The target was a CspA-family cold shock protein from the Rhizobium/Agrobacterium group.

Target sequence: MPSGRIIKWMTDRGFGFIQEDGERGNAGDFVHISAMPDTDAPRIGQRFDFDRVTGMDGRTKAVNVREVTTWGEAAYL

Starting antibody Fv, numbered sequentially along each chain: VH: QVQLVQSGAEVKKPGASVKVSCKASGYTFTNSFMNWVRQAPGQGLEWMGEISDYPDSPYYDEKFQGRVTMTRDTSISTAYMELSRLRSDDTAVYYCARIDFSGDPSIDYWGQGTTVTVSS VL: DIQMTQSPSFLSASVGDRVTITCRASQSVDDWLAWYQQKPEKAPKRLIYKASQLESGVPSRFSGSGSGTEFTLTISSLQPEDFATYYCQQYYTDSDTFGQGTKLEIK

This is the structural model for those sequences.
Amino acid sequence: MPSGRIIKWMTDRGFGFIQEDGERGNAGDFVHISAMPDTDAPRIGQRFDFDRVTGMDGRTKAVNVREVTTWGEAAYL
Amino acid sequence: QVQLVQSGAEVKKPGASVKVSCKASGYTFTNSFMNWVRQAPGQGLEWMGEISDYPDSPYYDEKFQGRVTMTRDTSISTAYMELSRLRSDDTAVYYCARIDFSGDPSIDYWGQGTTVTVSS
Amino acid sequence: DIQMTQSPSFLSASVGDRVTITCRASQSVDDWLAWYQQKPEKAPKRLIYKASQLESGVPSRFSGSGSGTEFTLTISSLQPEDFATYYCQQYYTDSDTFGQGTKLEIK
Repeated sequence: MPSGRIIKWMTDRGFGFIQEDGERGNAGDFVHISAMPDTDAPRIGQRFDFDRVTGMDGRTKAVNVREVTTWGEAAYL
Repeated sequence: QVQLVQSGAEVKKPGASVKVSCKASGYTFTNSFMNWVRQAPGQGLEWMGEISDYPDSPYYDEKFQGRVTMTRDTSISTAYMELSRLRSDDTAVYYCARIDFSGDPSIDYWGQGTTVTVSS
Repeated sequence: DIQMTQSPSFLSASVGDRVTITCRASQSVDDWLAWYQQKPEKAPKRLIYKASQLESGVPSRFSGSGSGTEFTLTISSLQPEDFATYYCQQYYTDSDTFGQGTKLEIK
């Protein structure tokens, strides 16, 4: 499903935004640290796979965030 | 039609506490942060903190840590801000303000404001 | 803490003028900056977010630019309803900060 990178992280407030690969500008999905695979704050630019849920108001957020484990993509920085 | 409707004006003496309410409608209350921002007469805006349903909530600006308590009651879609040990320089208009989880993390809707006057 | 300084503090201009308001941050906030309009005795209203993104329903005469430490709000052709105080806000750090405001008066 969607893959993206962390573009903003509020460490003390416990949330941030993940931008899907290929999107630009102000696009991004809200993600709370409780949806992250780890309790440590992610780094800006860190890549993840995630699910997107859409609320009744048409707004989206990222859930079930998972580390990307691919040997080829891990070598590409 | 997001609406944030706040409780009425308050007059308090120094040393007292005030609790301001903010009733939300027109959106899913649990999908957002409720922020509190104040504005002293003739002055600019001062961010106080935020509250949501997430475990790391509430979060307070350092200037208010120890005096502010933010709570909510999701059954009536209402957020509360309580400021204790009031002093005259706490006289201000207090706003509740929403940050939408699926949008930009800046404030997109504001309540009408609640005037709190602290005088001896 | 990041200090946000707006200039000018007061601005007087005529209908139709191009108006520019500047906001300067004491450290880089990348593009995590918003602009708000506040009319007398009203709550603020978001105009611009993410430095340059126009809020839905805001007239296209408003625009924002900048990144890092220097940001500009521009009104390309001032209208009578634009009389207000304008605030910038950085939301890059966990403790948000507002500029001190710019009061725009119409001649």

All structures and binding effects described here were predicted, not measured.

## Trial 1: heavy-chain F29S

Heavy-chain F29S, in CDR-H1, ranked far lower than the starting design, which served as the reference. Phe29 had made no consistent contact with the target, yet the serine variant could not be placed on it reliably. The contacts did not explain the loss.

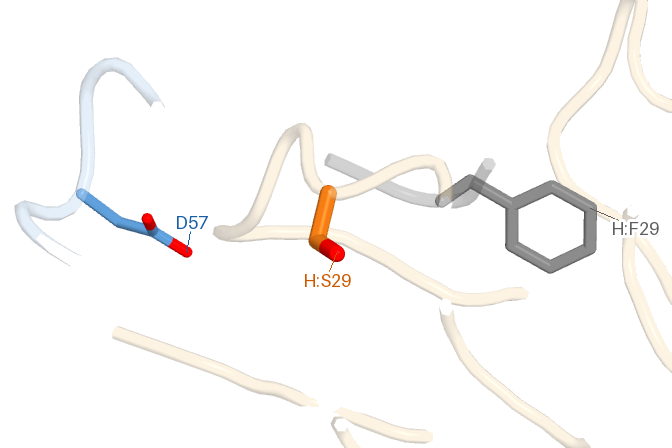
Heavy-chain F29S is overlaid on the reference pose near target Asp57, with the old side chain gray, the new one orange and target residues blue. Only one of the repeated predictions is pictured each time, with dashes for its possible hydrogen bonds; the text goes by what most predictions agree on, which may be fewer bonds.

## Trial 2: heavy-chain Y54N+R98D

Predicted affinity decreased sharply with heavy-chain Y54N+R98D. Tyr54 in CDR-H2 had rested against target Phe30 and His32, while Arg98 in CDR-H3 had sat near the similarly charged target Arg59. No dependable pose emerged. Lost aromatic packing may have outweighed any relief of repulsion, but the two effects could not be separated.

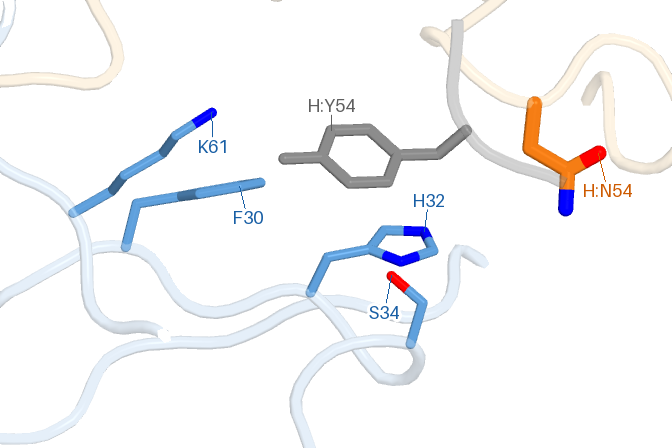
Heavy-chain Y54N is overlaid on the reference pose beside target Phe30 and His32.

## Trial 3: heavy-chain F33I+E50Y

The heavy-chain pair F33I+E50Y was far inferior by the score. Phe33 in CDR-H1 had packed against target Phe15 and Phe30, and Glu50 in CDR-H2 had formed a salt bridge with target Arg13. The variant's placement was uncertain, and losing either the ring or the charge could have been responsible.

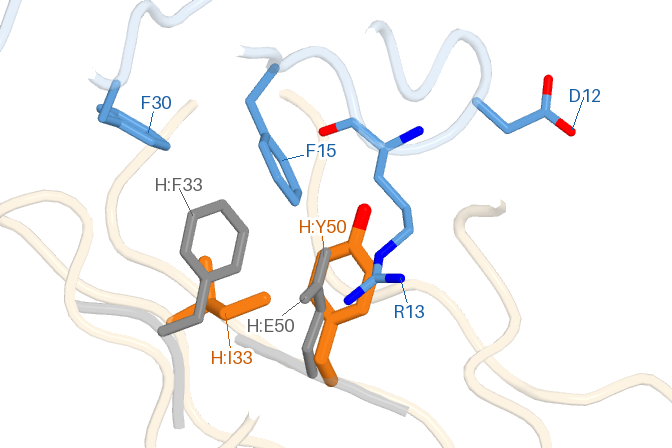
Heavy-chain F33I+E50Y is overlaid on the reference pose with target Arg13, Phe15 and Phe30.

## Trial 4: light-chain D94K

Light-chain D94K, in CDR-L3, greatly reduced predicted binding. Asp94 had nestled against target Met10, Asp12 and Arg13, hydrogen-bonding to the backbone of the last two. Lysine gave no convincing pose. Although its charge complements target Asp12, its side chain cannot accept hydrogen bonds from backbone amides, which probably mattered more.

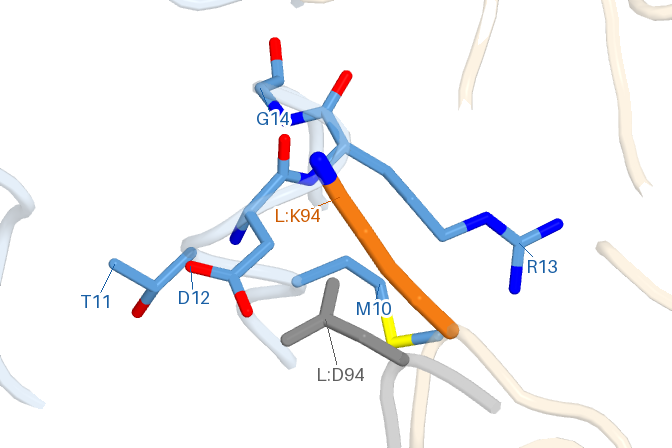
Light-chain D94K is overlaid on the reference pose against target Met10 through Gly14.

## Trial 5: light-chain K50Y

With light-chain K50Y, in CDR-L2, predicted binding was essentially unchanged, and the substitution was not kept. Lys50 had leaned on target Asn26, whereas tyrosine only grazed it, suggesting that this contact contributed little.

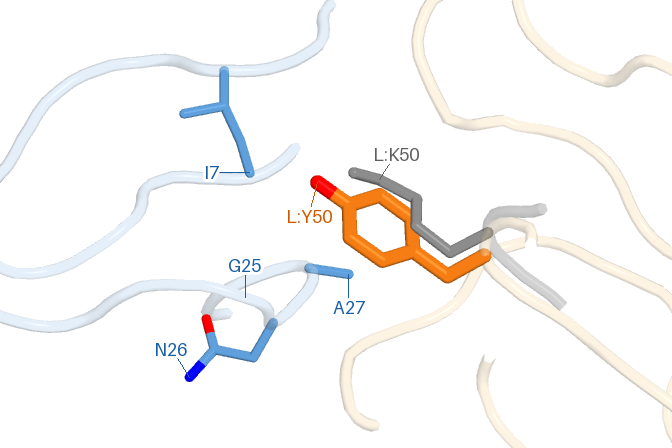
Light-chain K50Y appears with target Ile7 and Gly25 through Ala27.

## Trial 6: heavy-chain Y54F

Heavy-chain Y54F ranked lower than the reference. Phenylalanine retained the ring that had met target Phe30 and His32, but the complex was no longer modelled with confidence. The hydroxyl therefore seemed to matter, although Tyr54 had shown no hydrogen bond to account for this.

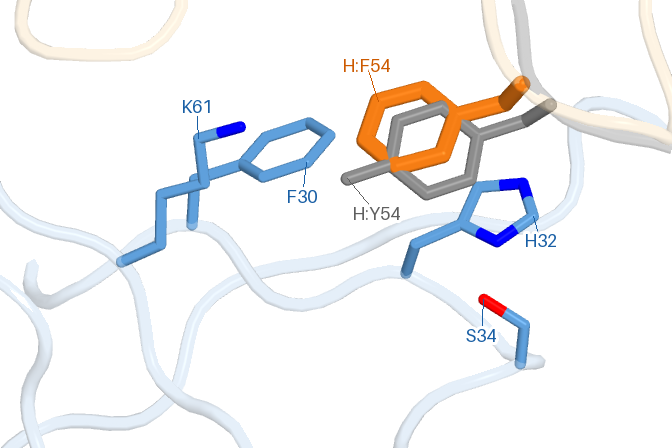
Heavy-chain Y54F is shown among target Phe30, His32, Ser34 and Lys61.

## Trial 7: light-chain W32Y

Light-chain W32Y, in CDR-L1, brought a large decrease in predicted affinity. Trp32 had lain against target Ile7 and Lys8, and the variant found no reliable placement. The smaller, more polar tyrosine may have covered this stretch of strand less well than the broad indole.

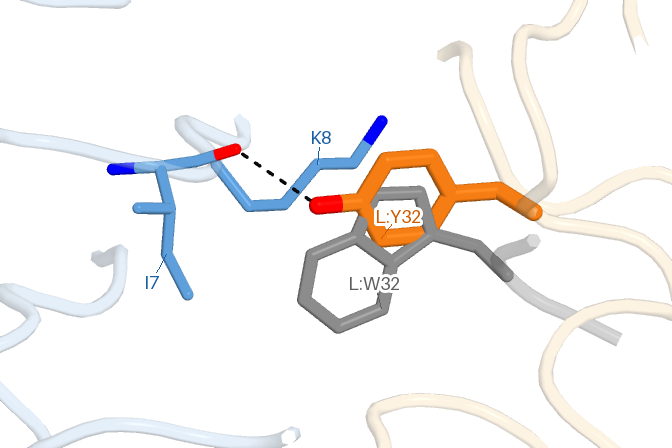
Light-chain W32Y is drawn beside target Ile7 and Lys8.

## Trial 8: light-chain Y91D+D94H

The CDR-L3 pair, light-chain Y91D+D94H, ranked far lower. Tyr91 had hydrogen-bonded through its backbone to target Lys8, and Asp94 had held the target loop at Asp12 and Arg13. Losing that carboxylate was a plausible cause, but with two substitutions and no trustworthy pose, the blame remained open.

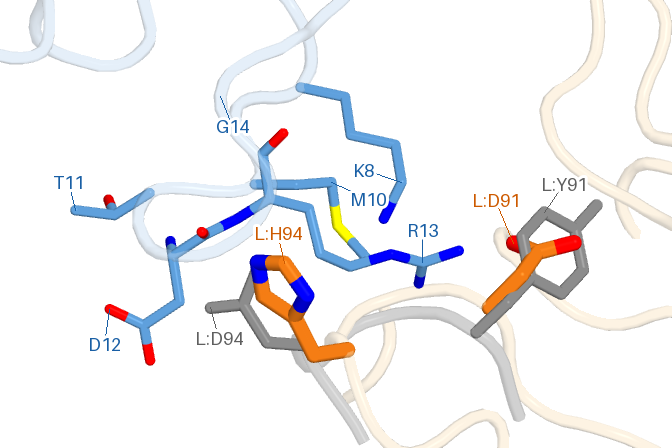
Light-chain Y91D+D94H is overlaid on the reference pose near target Lys8 and Met10 through Gly14.

## Trial 9: heavy-chain Y54F + light-chain D94N

Predicted binding was much reduced by heavy-chain Y54F + light-chain D94N. The original residues had engaged separate target patches, around Phe30 and Arg13, and the variant's contacts could not be established. Since Y54F alone had cost less, even the similarly sized asparagine appeared to be a poor substitute for aspartate.

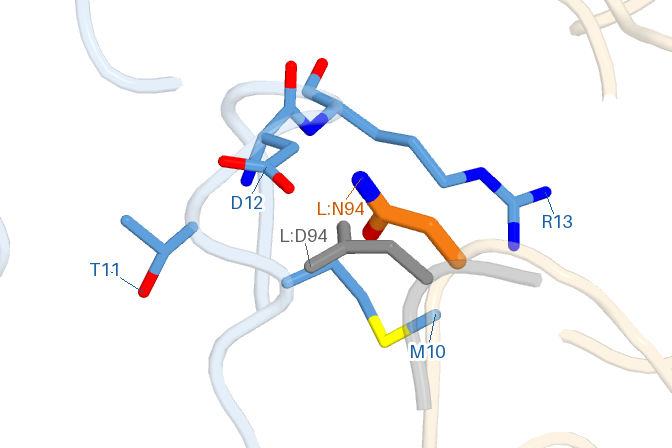
Light-chain D94N is overlaid on the reference pose beside target Met10 through Arg13.

## Trial 10: heavy-chain S102N + light-chain D96Y

Heavy-chain S102N + light-chain D96Y ranked higher and became the reference. In CDR-H3, Asn102 gave up the contact serine had made with target Arg59. In CDR-L3, Tyr96 replaced a salt bridge to target Arg13 with a hydrogen bond and packed against both that arginine and target Met10. Light-chain Tyr91 lost its backbone bond to target Lys8. The added aromatic surface may have outweighed these losses, though neither substitution was tested alone.

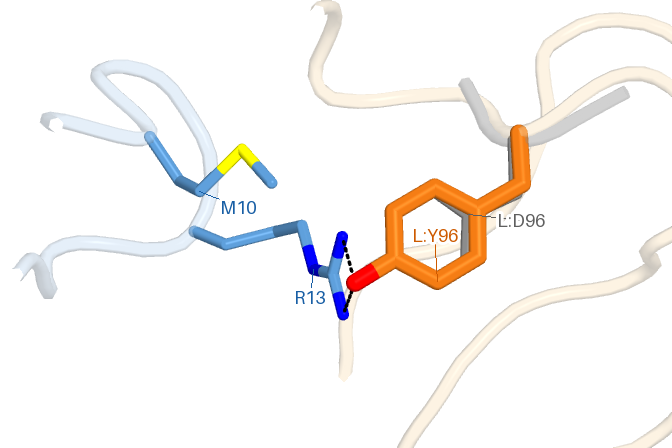
Light-chain D96Y appears with target Met10 and Arg13.

## Trial 11: heavy-chain F29S

On this new background, heavy-chain F29S improved predicted binding and was carried forward. Neither residue touched the target consistently in this comparison, so the contacts offered no explanation. The reversal from the first trial suggested an indirect effect, perhaps on loop conformation, that depended on the rest of the binder.

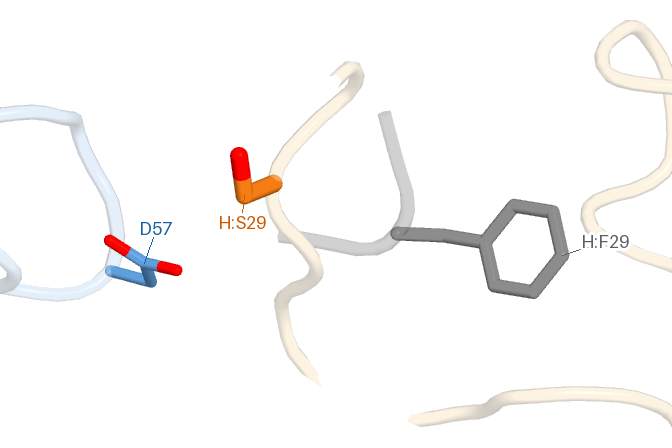
Heavy-chain F29S is shown near target Asp57.

## Trial 12: heavy-chain Y59K+R98E

Heavy-chain Y59K+R98E was inferior by the score. Tyr59 in CDR-H2 had packed against target Asp12 and Arg13, which lysine scarcely reached. Glu98 turned a like-charge pairing with target Arg59 into a salt bridge. Heavy-chain Asn35, Ile99 and Pro105 also gained contacts with target Arg13, Phe15 and Lys8, respectively. The tyrosine's packing may have been worth more than these gains, although a cost from Glu98 could not be excluded.

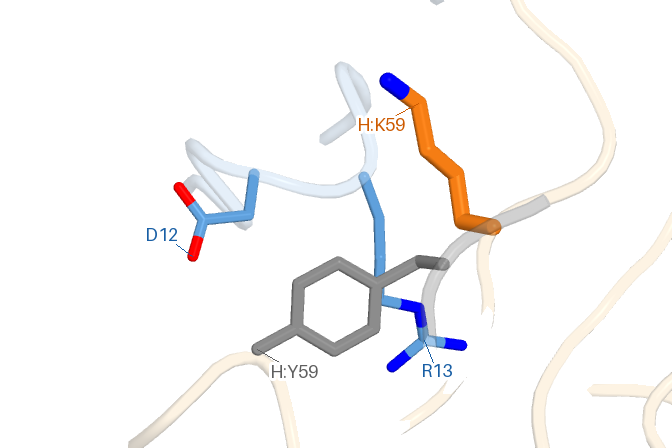
Heavy-chain Y59K is drawn beside target Asp12 and Arg13.

## Trial 13: heavy-chain D100Y

Predicted affinity decreased with heavy-chain D100Y, in CDR-H3. Asp100 had only brushed target Arg59, whereas tyrosine lay against both target Asp57 and Arg59, and heavy-chain Tyr54 gained a hydrogen bond to target Lys61. These additions did not explain the decline; possibly a negative charge near the arginine was more useful than bulk.

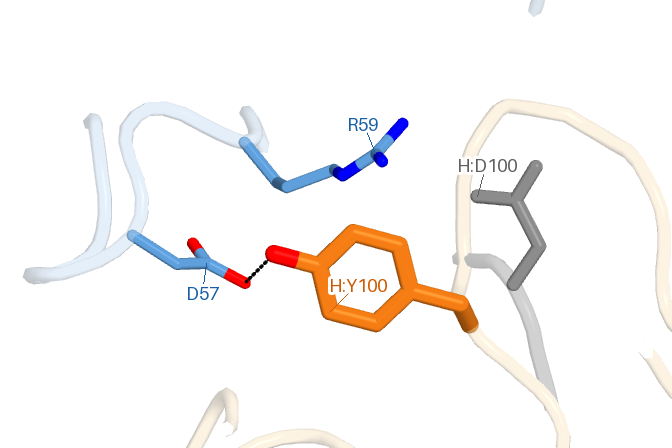
Heavy-chain D100Y appears with target Asp57 and Arg59.

## Trial 14: heavy-chain I99N + light-chain Y91D

Heavy-chain I99N + light-chain Y91D was superior by the score, and both substitutions entered the reference. In CDR-H3, Ile99 had made a backbone hydrogen bond to target Arg59, while Asn99 made no lasting contact. Light-chain Tyr91 had only skimmed target Lys8 and Met10, and Asp91 restored the backbone bond to Lys8.

Elsewhere, heavy-chain Asp100 settled against target Arg59, heavy-chain Arg98 no longer sat close to that positive charge, and light-chain Tyr96 lost contact with target Met10. More favorable electrostatics may have helped, but neither substitution could be credited alone.

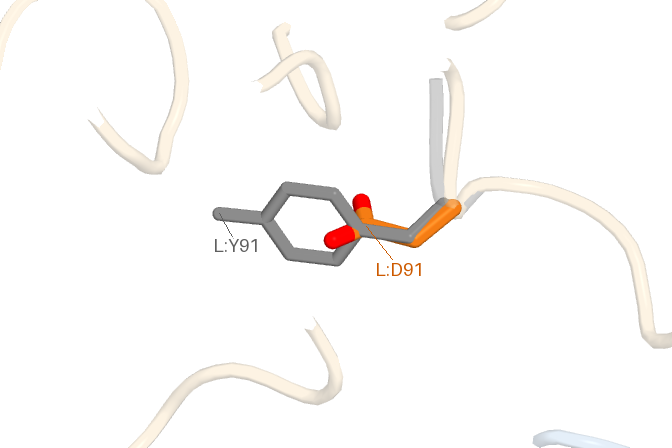
Light-chain Y91D is shown with no target residue close enough to draw.

## Trial 15: heavy-chain Y27F+Y59R

Heavy-chain Y27F+Y59R ranked far lower. Tyr27 in CDR-H1 had touched target Asp57, a contact phenylalanine did not sustain. Arg59 of the heavy chain still packed against target Asp12 and Arg13, but put a positive charge beside the latter. Target Arg13 also lost its packing with heavy-chain Trp47 and a backbone hydrogen bond from light-chain Asp94, while heavy-chain Pro105 gained contact with target Phe15. Repulsion plausibly disturbed the Arg13 site, though Y27F may have contributed.

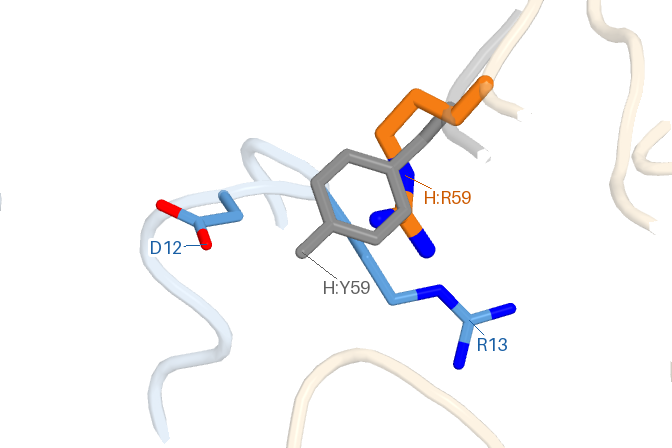
Heavy-chain Y59R is drawn beside target Asp12 and Arg13.

## What the predictions favored

The best design came from trial 14 and ranked far higher than the start. It carried heavy-chain F29S+I99N+S102N and light-chain Y91D+D96Y, and its interface was modelled with confidence.

Final sequence: VH: QVQLVQSGAEVKKPGASVKVSCKASGYTSTNSFMNWVRQAPGQGLEWMGEISDYPDSPYYDEKFQGRVTMTRDTSISTAYMELSRLRSDDTAVYYCARNDFNGDPSIDYWGQGTTVTVSS VL: DIQMTQSPSFLSASVGDRVTITCRASQSVDDWLAWYQQKPEKAPKRLIYKASQLESGVPSRFSGSGSGTEFTLTISSLQPEDFATYYCQQDYTDSYTFGQGTKLEIK

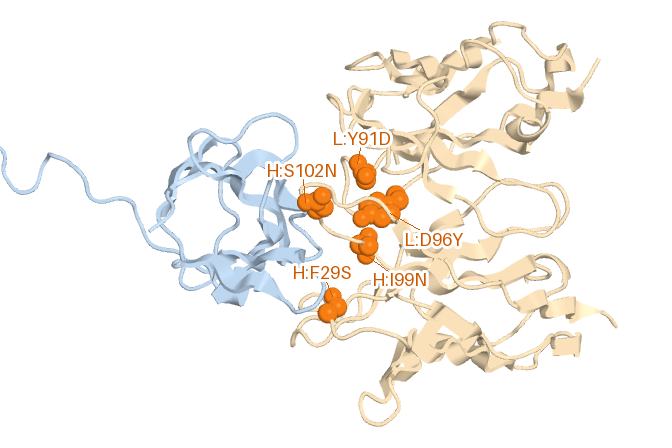
The final complex shows the target in pale blue and the binder in pale orange, with side chains that differ from the start as orange spheres.

The predictions favored surrounding target Arg13 with acidic and aromatic side chains: heavy-chain Glu50, Trp47 and Tyr59, and light-chain Tyr96, with light-chain Asp94 bonding to the loop's backbone. The target's aromatic face of Phe15, Phe17, Phe30 and His32 was matched by rings, from heavy-chain Phe33, Tyr54, Phe101 and Pro105. Target Lys8 was best served by light-chain Trp32 and backbone bonds from light-chain Asp91 and Tyr92. In the final model, target Asp57 packed against heavy-chain Tyr27 and hydrogen-bonded to heavy-chain Ser29, although that serine helped only after other changes.

The predictions disfavored variants that put positive charge near target Arg13, replaced light-chain Asp94, or trimmed heavy-chain Tyr54 or light-chain Trp32 even conservatively. Near target Arg59, they preferred aspartate to tyrosine at heavy-chain position 100, despite the larger residue's extra contacts.